Target, a DUF3426 domain-containing protein from Xanthomonadaceae: MLQLMLADRARLAKDPDWRPRLETVCGVLRCTLPPWHEPAAFRVTSREVQPHPTAPGALLVTTSFRNDARWPQAWPLMEVALLDLDGQALGLRRFEPAAYLGSPPVSPLIAPGQSVIATLEILDPGKRAVAFTFDFH

Starting antibody Fv, numbered sequentially along each chain: VH: QVQLQQPGTELVKPGASVKLSCKASGYTFTSYNMHWVKQRPGQGLEWIGHIIPGKGVANYNEKFKRMATLTVDKSSSTAYMQLSSLTSEDSAVYYCAREREYSFGVPAYWGQGTSVTVSS VL: EIQMTQTTSSLSASLGDRVTISCRASQDIDSKLNWYQQKPDGTVKLLIYYASKLQSGVPSRFSGSGSGTDYSLTISNLEQEDIATYFCQQILGSPLTFGGGTKLEIK

Backbone model:
């Protein structure tokens, strides 16, 4: 029983009913579990795109988001997409945590309810881009 | 380091189709847009369009919209361009190019190009 | 569609020279302009983006300037490896468009 549960722990750790049990067992046995992975639980709480105050031709993109999952999660890729007047995607970029934090994260995980301020300097794409959208992966 | 690998040559008969590949490595494929550019001998560069691999959505130059189709295979990190109903005017070198990191619309890293020859 | 014009199609210069290549847009493009180098073997590199910003790994002897409709690429202290064709490209509007190119030769 215990050997089978440990052999399958990565799969079982994705189940919210099993994960607390596995965390207890791995606490005793000193085994590891993969981080909780629920990118949809990252909620954008604010977003602002403005001309960069000191870098000509650049935009300062500031986003706040929060981990609304039950468990700590790894730092996500932050997706920024540009839309035109017709709502068509003009482009997309996914940024690593070091890029939107300005340095590598000081902890490996974002705690439940923890808010994060993300900041990016992006060259102004011009008048075709009328909106930025944000997502996480 | 960013690398885009394209086949060197393709021979195609008039009226046929060809599917050109651009295999990406050295970066996260779904994080950047991919452009396609045509260059006929003795002529300049023409932008065909780009694809957003993270969304699977493509944007085209109207001139190429009826003959070019951009797709991706995320599992192999490969971008594709299918060219249909080829004529001799479609004989050209076709480049793929990945966008620069902190800007949009800047094709920065180019493949070596695929030379397509349309002849009977 | 925004048209890009490089009126000089071919240019000869000596090693060590300062060379300037011009590009004109059919409308104001707000410095949304790139410069590319295409070597004789077909290899393409981005040199300058947004009119004046130097791409990483590009020698500092390359510089870009201009605004509005008129832009230029300057190569100081010309070297043998700079034998290439140089293209400008606007990125303000769709479709993206390139200039016709300026072929640089060393005499």
């Amino acid at each position: 029983m215990l050997q089978l549960m440990l052999a399958d722990r990565a799969r079982l750790a994705k189940d919210p009913d099993w994960r607390p049990r596995l965390e207890t067992v791995c606490g005793v046995l000193r085994c590891t579990l993969p981080p909780w992975h629920e990118p949809a639980a990252f909620r954008v709480t604010s977003r602002e795109v403005q001309p960069h105050p000191t870098a000509p031709g650049a935009l300062l993109v500031t986003t706040s988001f929060r981990n609304d999952a039950r468990w700590p999660q790894a730092w996500p890729l932050m997706e920024v997409a540009l839309l035109d007047l017709d709502g068509q995607a003009l482009g997309l970029r996914r940024f690593e945590p070091a890029a939107y934090l300005g340095s590598p994260p000081v902890s490996p995980l974002i705690a439940p309810g923890q808010s994060v301020i993300a900041t990016l300097e992006i060259l102004d794409p011009g008048k075709r881009a009328v909106a930025f959208t944000f997502d996480f992966h | 380091q960013v690398q885009l690998q394209q086949p060197g040559t393709e021979l195609v008969k008039p009226g046929a189709s060809v599917k050109l590949s651009c295999k990406a490595s050295g970066y996260t494929f779904t994080s950047y847009n991919m452009h396609w550019v045509k260059q006929r001998p003795g002529q300049g560069l023409e932008w065909i369009g780009h694809i957003i691999p993270g969304k699977g959505v493509a944007n085209y130059n109207e001139k190429f919209k009826r003959m070019a189709t951009l797709t991706v295979d995320k599992s192999s990190s490969t971008a594709y361009m299918q060219l249909s109903s080829l004529t001799s005017e479609d004989s050209a070198v076709y480049y793929c190019a990945r966008e620069r990191e902190y800007s949009f619309g800047v094709p920065a890293y180019w493949g070596q190009g695929t030379s397509v020859t349309v002849s009977s | 569609e925004i048209q890009m014009t490089q009126t000089t199609s071919s240019l000869s210069a000596s090693l060590g020279d300062r060379v300037t290549i011009s590009c004109r847009a059919s409308q104001d493009i707000d410095s949304k302009l790139n410069w590319y180098q295409q070597k004789p073997d077909g290899t393409v590199k981005l040199l300058i983006y947004y009119a004046s910003k130097l791409q990483s790994g590009v020698p500092s002897r390359f510089s870009g300037s201009g605004s509005g409709t008129d832009y230029s690429l300057t190569i100081s202290n010309l070297e043998q490896e700079d034998i290439a064709t140089y293209f400008c490209q606007q990125i303000l509007g769709s479709p993206l468009t390139f200039g016709g190119g300026t072929k640089l030769e060393i005499k």

The site centres on two target strands, Leu90 to Phe95 and Leu120 to Leu123. The heavy chain hydrogen-bonds to their backbone, with heavy-chain Phe104 resting among target Leu82, Gly91, Leu92, Arg93 and Ile122, and heavy-chain Glu99 paired with target Arg93. The light chain covers target Leu123 and the following loop.

All structures, and all gains, losses and neutral effects, are computational estimates rather than measurements. Each candidate is built from and compared with the template, the best design so far.

The first candidate carries heavy-chain Ile52Tyr and light-chain Ser94Thr, and predicted binding is greatly reduced. The isoleucine lies against target Ala89, Gly91 and Leu92, while the serine only grazes target Arg128. A tyrosine ring may fit poorly against the strand, but the candidate cannot be placed reliably enough to tell.

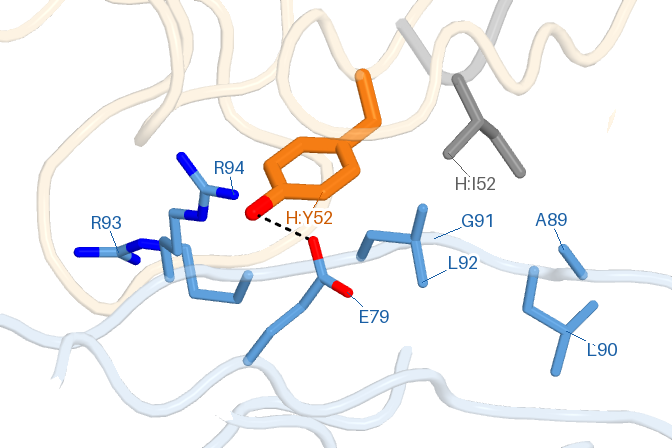
Heavy-chain Ile52Tyr beside target Ala89, Gly91 and Leu92, with the old side chain gray, the new one orange and target residues blue. These views use one predicted model apiece and draw its polar contacts as dashes; only those that persist from model to model count as bonds in the text.

With heavy-chain Glu99Asp/Tyr102Ser, the modelled interaction gets much weaker. No dependable structure emerges. Aspartate may be too short to keep the salt bridge to target Arg93, and serine lacks the ring that covers target Phe95 and Ala99.

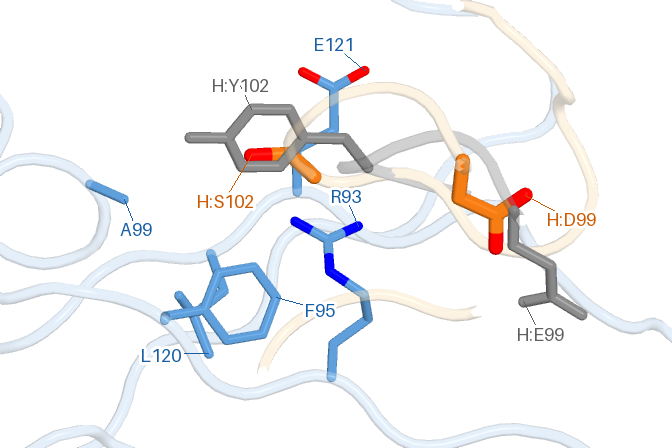
Heavy-chain Glu99Asp/Tyr102Ser with target Arg93, Phe95 and Ala99.

Heavy-chain Gly54Ala with light-chain Leu92Asn improves predicted binding and becomes the template. Glycine's backbone hydrogen bond to target Arg94 gives way to alanine packing against target Leu92, plausibly a useful hydrophobic contact. Light-chain position 92 still only brushes target Arg128, while heavy-chain Asn59 gains a hydrogen bond to target Gln88.

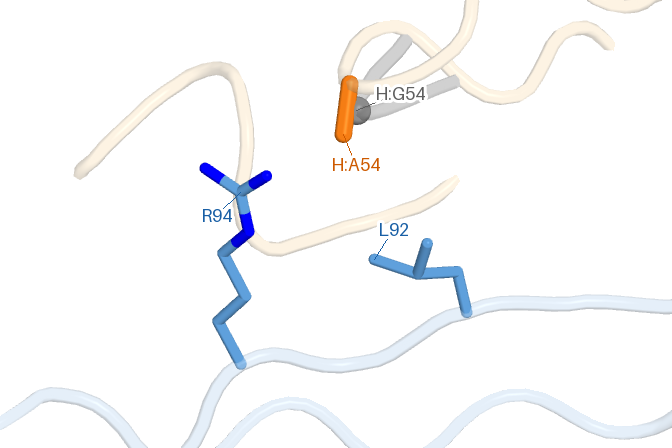
Heavy-chain Gly54Ala near target Leu92 and Arg94.

Heavy-chain Tyr32Leu/His50Phe is far less likely to bind, by the model, and its placement is uncertain. The edits remove a ring lying against target Arg93 and a hydrogen bond to the target Leu90 backbone, which a phenylalanine side chain cannot make.

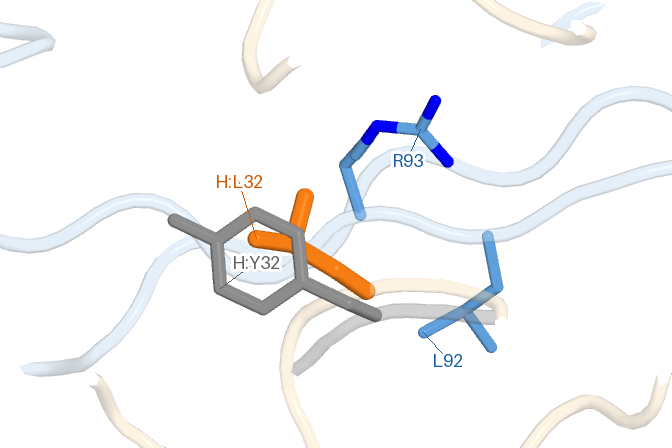
Heavy-chain Tyr32Leu with target Leu92 and Arg93.

For heavy-chain Ala54Glu/Phe104Tyr, the predicted effect is strongly negative. The edits put a charge beside target Leu92 and a hydroxyl into the largely hydrophobic patch around target Leu82 and Ile122. Either could be costly, though there is no trustworthy pose to check.

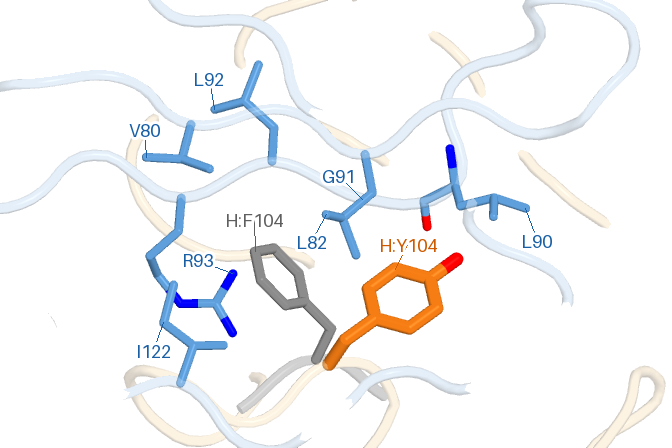
Heavy-chain Phe104Tyr, laid onto the template's pose, among target Leu82, Gly91 and Ile122.

Combining heavy-chain Arg100Ala with light-chain Gly93Asp makes the modelled interaction stronger, and both edits are kept. Heavy-chain position 100 bonds to target Arg93 through its backbone, so alanine preserves the contact. The aspartate just reaches target Arg128, and the hydrogen bond to target Gln88 disappears. A less positive binder may suit this arginine-rich site.

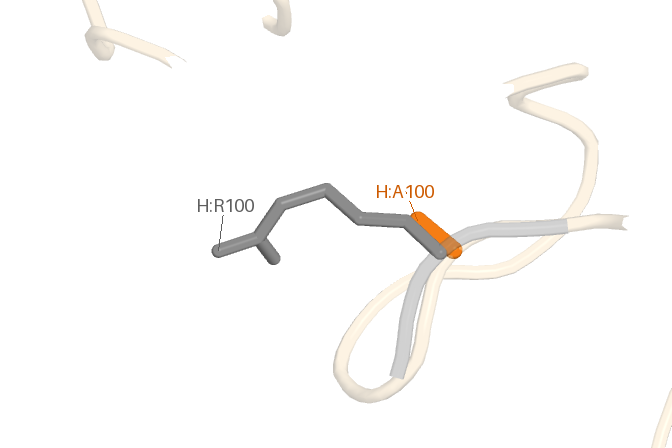
Heavy-chain Arg100Ala, with no target residue close enough to draw.

Heavy-chain Glu99Tyr with light-chain Ser94Asp sharply reduces predicted binding. Tyrosine trades the salt bridge with target Arg93 for a hydrogen bond to the target Leu92 backbone, and heavy-chain Tyr102 leaves target Phe95. The aspartate forms a salt bridge with target Arg128, apparently without making up for these losses.

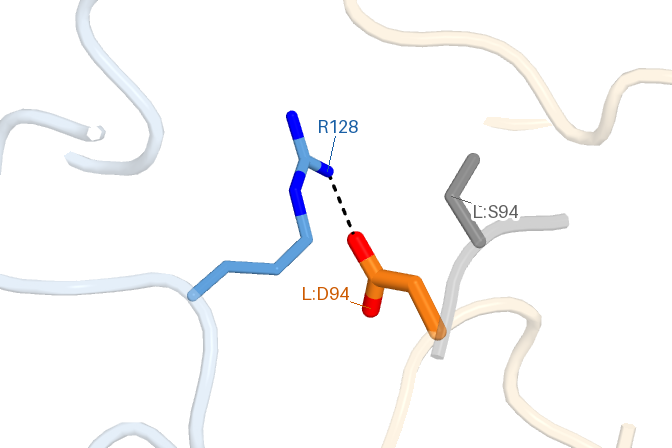
Light-chain Ser94Asp beside target Arg128.

The candidate with heavy-chain Asn33Tyr and light-chain Tyr50Leu is much less likely to bind, by the model. In the template, the asparagine bonds to the target Leu92 backbone, while the tyrosine covers target Leu123 and bonds to the target Asp124 backbone. Crowding at the strand is plausible, but the new contacts are unresolved.

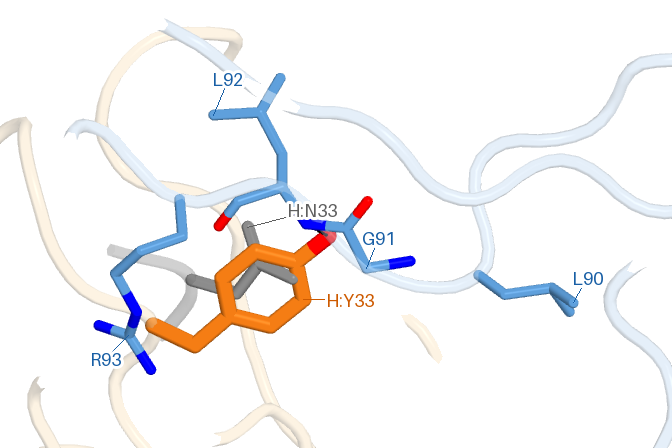
Heavy-chain Asn33Tyr facing target Leu90 to Arg93.

Heavy-chain Gly105Asp and light-chain Lys32His have a positive predicted effect and enter the template. Where glycine has no lasting contact, aspartate forms a salt bridge with target Arg128. Histidine exchanges lysine's packing against target Pro125 for a hydrogen bond to the target Asp124 backbone. Heavy-chain Glu101 also settles against target Phe95, and light-chain Lys53 bonds to the target Pro56 backbone, so the benefit may be shared.

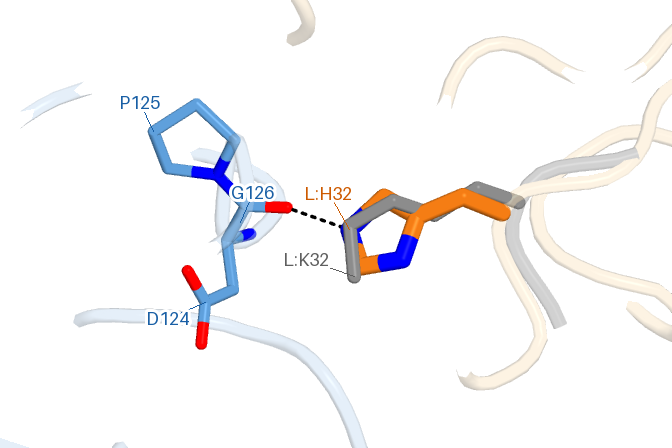
Light-chain Lys32His with target Asp124, Pro125 and Gly126.

With heavy-chain Thr30Asp/Asn33Asp and light-chain His32Tyr, predicted binding is improved, and all three edits carry forward. Heavy-chain position 30 stays peripheral. Heavy-chain Asp33 fits against target Gly91 and bonds to the target Leu92 backbone, where the template's asparagine has only a loose hold. The tyrosine spreads over target Asp124 to Gly126 and bonds to that loop's backbone, suggesting a closer fit by both chains.

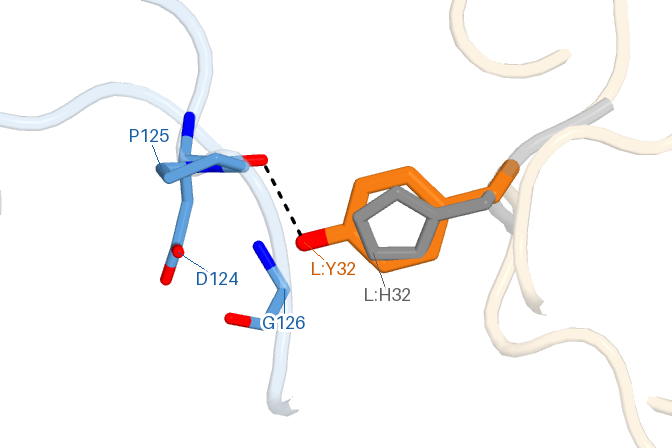
Light-chain His32Tyr beside target Asp124, Pro125 and Gly126.

Heavy-chain Ile52Tyr/Phe104Tyr with light-chain Ser94Thr makes the modelled interaction much weaker. Heavy-chain Tyr52 adds hydrogen bonds to the target backbone, but heavy-chain Asp33 and His50 lose theirs. Heavy-chain Tyr104 gives up target Leu92 and Arg93 and meets target Pro125, while the threonine remains marginal. The larger rings appear to disturb the fit along the strand.

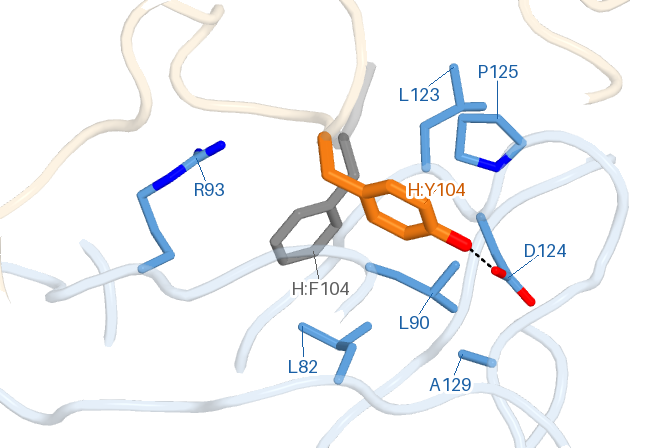
Heavy-chain Phe104Tyr with target Leu82, Arg93 and Pro125.

Heavy-chain Glu101Gln with light-chain Tyr49Asn leaves predicted binding essentially unchanged, and the template stays. Glutamine still rests against target Phe95, and light-chain position 49 only skims target Leu123 either way. Heavy-chain Asp33 gains a salt bridge with target Arg93 while light-chain Tyr32 loses part of its hold on the loop, changes that may cancel.

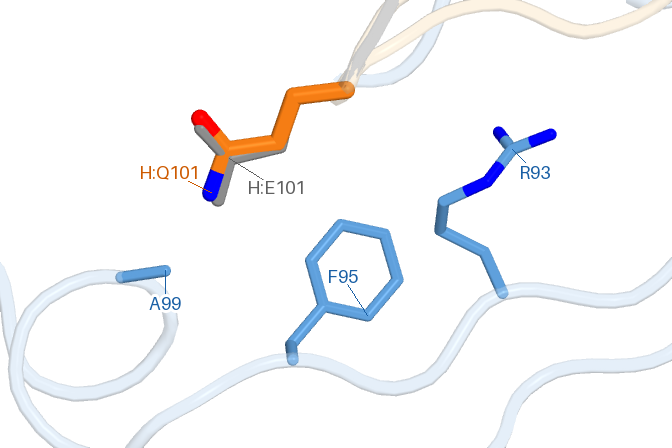
Heavy-chain Glu101Gln near target Arg93, Phe95 and Ala99.

For heavy-chain Ser31Asp with light-chain Tyr50Leu, the predicted effect is negative. Both positions keep their contacts, with target Arg94 and with target Gly57 and Leu123 respectively. However, the aspartate sits close to target Glu96, suggesting charge repulsion, and heavy-chain Glu101 loses contact with target Phe95.

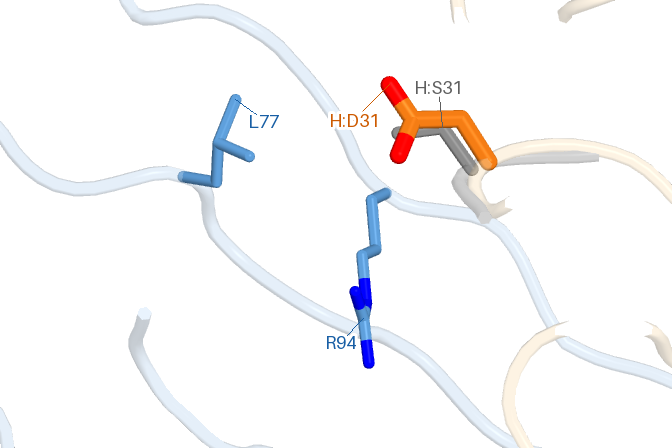
Heavy-chain Ser31Asp with target Leu77 and Arg94.

Pairing heavy-chain Tyr32Pro with light-chain Tyr50Val reduces predicted binding. Proline still touches target Arg93, but neighbouring heavy-chain Ser31 loses its backbone pairing with target Arg94, perhaps because proline reshapes the loop. Valine keeps target Leu123 but no longer reaches target Gly57. A new salt bridge from heavy-chain Asp30 to target Arg94 seems insufficient to compensate.

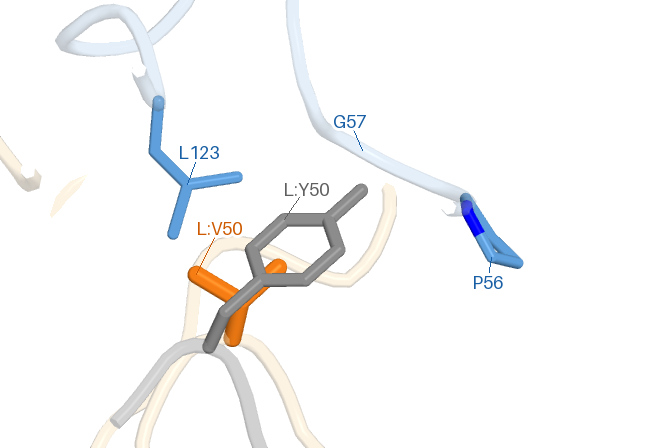
Light-chain Tyr50Val near target Pro56, Gly57 and Leu123.

Heavy-chain Asp33Phe with light-chain Lys53Arg is, by the model, far less likely to bind. Phenylalanine lies on target Gly91 and Leu92 without the former hydrogen bond, and heavy-chain His50 and Ile52 lose contacts nearby, as though the ring wedges them away. Arginine retains the bond to the target Pro56 backbone but not the packing against target Leu123.

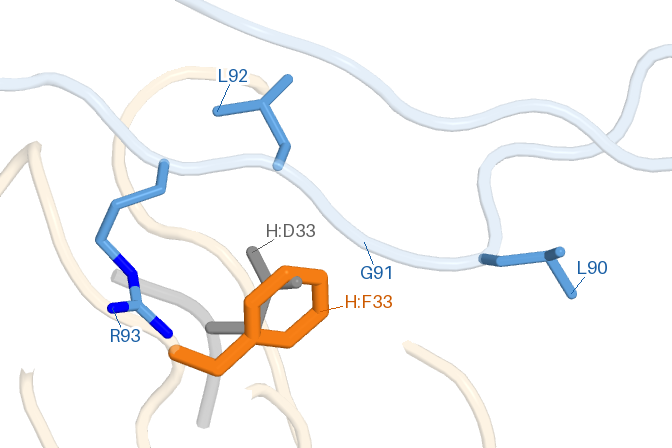
Heavy-chain Asp33Phe facing target Leu90 to Arg93.

With heavy-chain Asp33Asn and light-chain Asp93Tyr, the modelled interaction gets weaker. Asparagine loses the close fit to target Gly91 and Leu92, and tyrosine makes no persistent contact where aspartate grazes target Arg128. Light-chain Tyr32 also releases target Gly126. Each edit removes a negative charge near a target arginine, which may contribute.

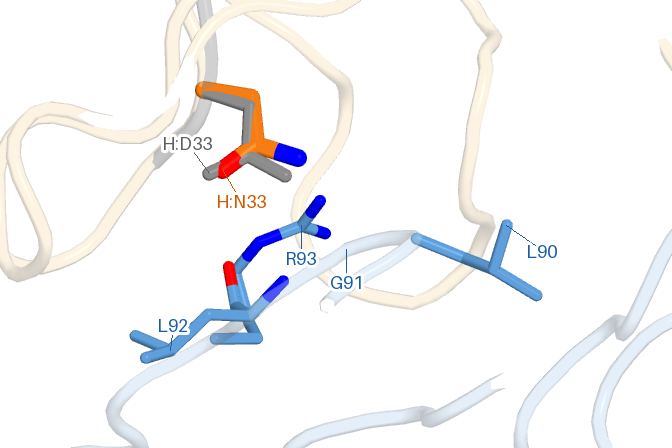
Heavy-chain Asp33Asn beside target Leu90 to Arg93.

Heavy-chain Asn59Trp/Tyr102Leu has a roughly neutral predicted effect and is not kept. Tryptophan preserves the bond to the target Ala89 backbone and adds packing across target Gln88 to Leu90. Leucine maintains backbone pairing with target Leu123 but loses target Phe95, so gained and lost packing may balance.

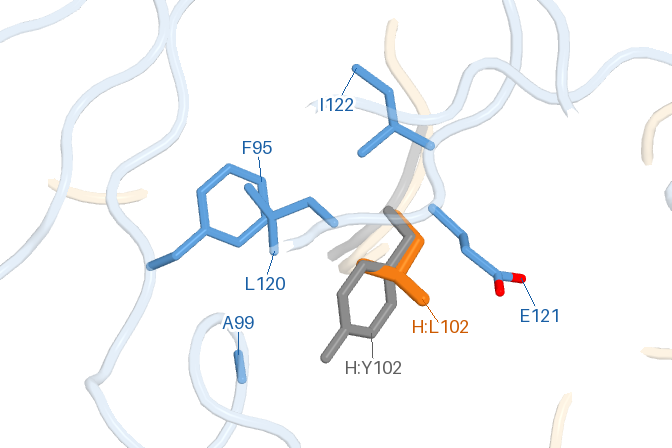
Heavy-chain Tyr102Leu with target Phe95, Ala99 and Ile122.

The best design overall carries heavy-chain Thr30Asp/Asn33Asp/Gly54Ala/Arg100Ala/Gly105Asp and light-chain Lys32Tyr/Leu92Asn/Gly93Asp, and its predicted binding is greatly improved over the start.

Final sequence: VH: QVQLQQPGTELVKPGASVKLSCKASGYTFDSYDMHWVKQRPGQGLEWIGHIIPAKGVANYNEKFKRMATLTVDKSSSTAYMQLSSLTSEDSAVYYCAREAEYSFDVPAYWGQGTSVTVSS VL: EIQMTQTTSSLSASLGDRVTISCRASQDIDSYLNWYQQKPDGTVKLLIYYASKLQSGVPSRFSGSGSGTDYSLTISNLEQEDIATYFCQQINDSPLTFGGGTKLEIK

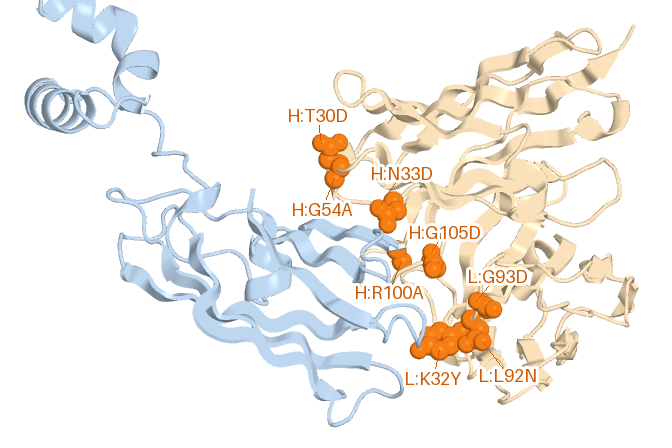
The final complex, with the target pale blue, the binder pale orange and side chains that differ from the start as orange spheres.

The predictions favor a binder that follows the target's exposed strand backbone closely and complements its arginines, although the edits come in groups and single-position preferences remain inferences. Along target Ala89 to Leu92, that means short, polar heavy-chain Asp33, hydrogen-bonding heavy-chain His50, and compact hydrophobic heavy-chain Ile52 and Ala54. Heavy-chain Phe104 fills the hydrophobic patch, while heavy-chain Glu99 and Asp105 pair with target Arg93 and Arg128. Backbone bonds from heavy-chain positions 31 and 100 to 103 hold the strands, and aromatic light-chain Tyr32 and Tyr50 cover target Leu123 to Gly126.

The predictions disfavor aromatic rings at heavy-chain position 33, tyrosine at heavy-chain positions 52 and 104, and replacement of heavy-chain Tyr32, heavy-chain Glu99 or light-chain Tyr50. Negative charge appears useful near the target's arginines, but is best kept off heavy-chain position 31, beside target Glu96.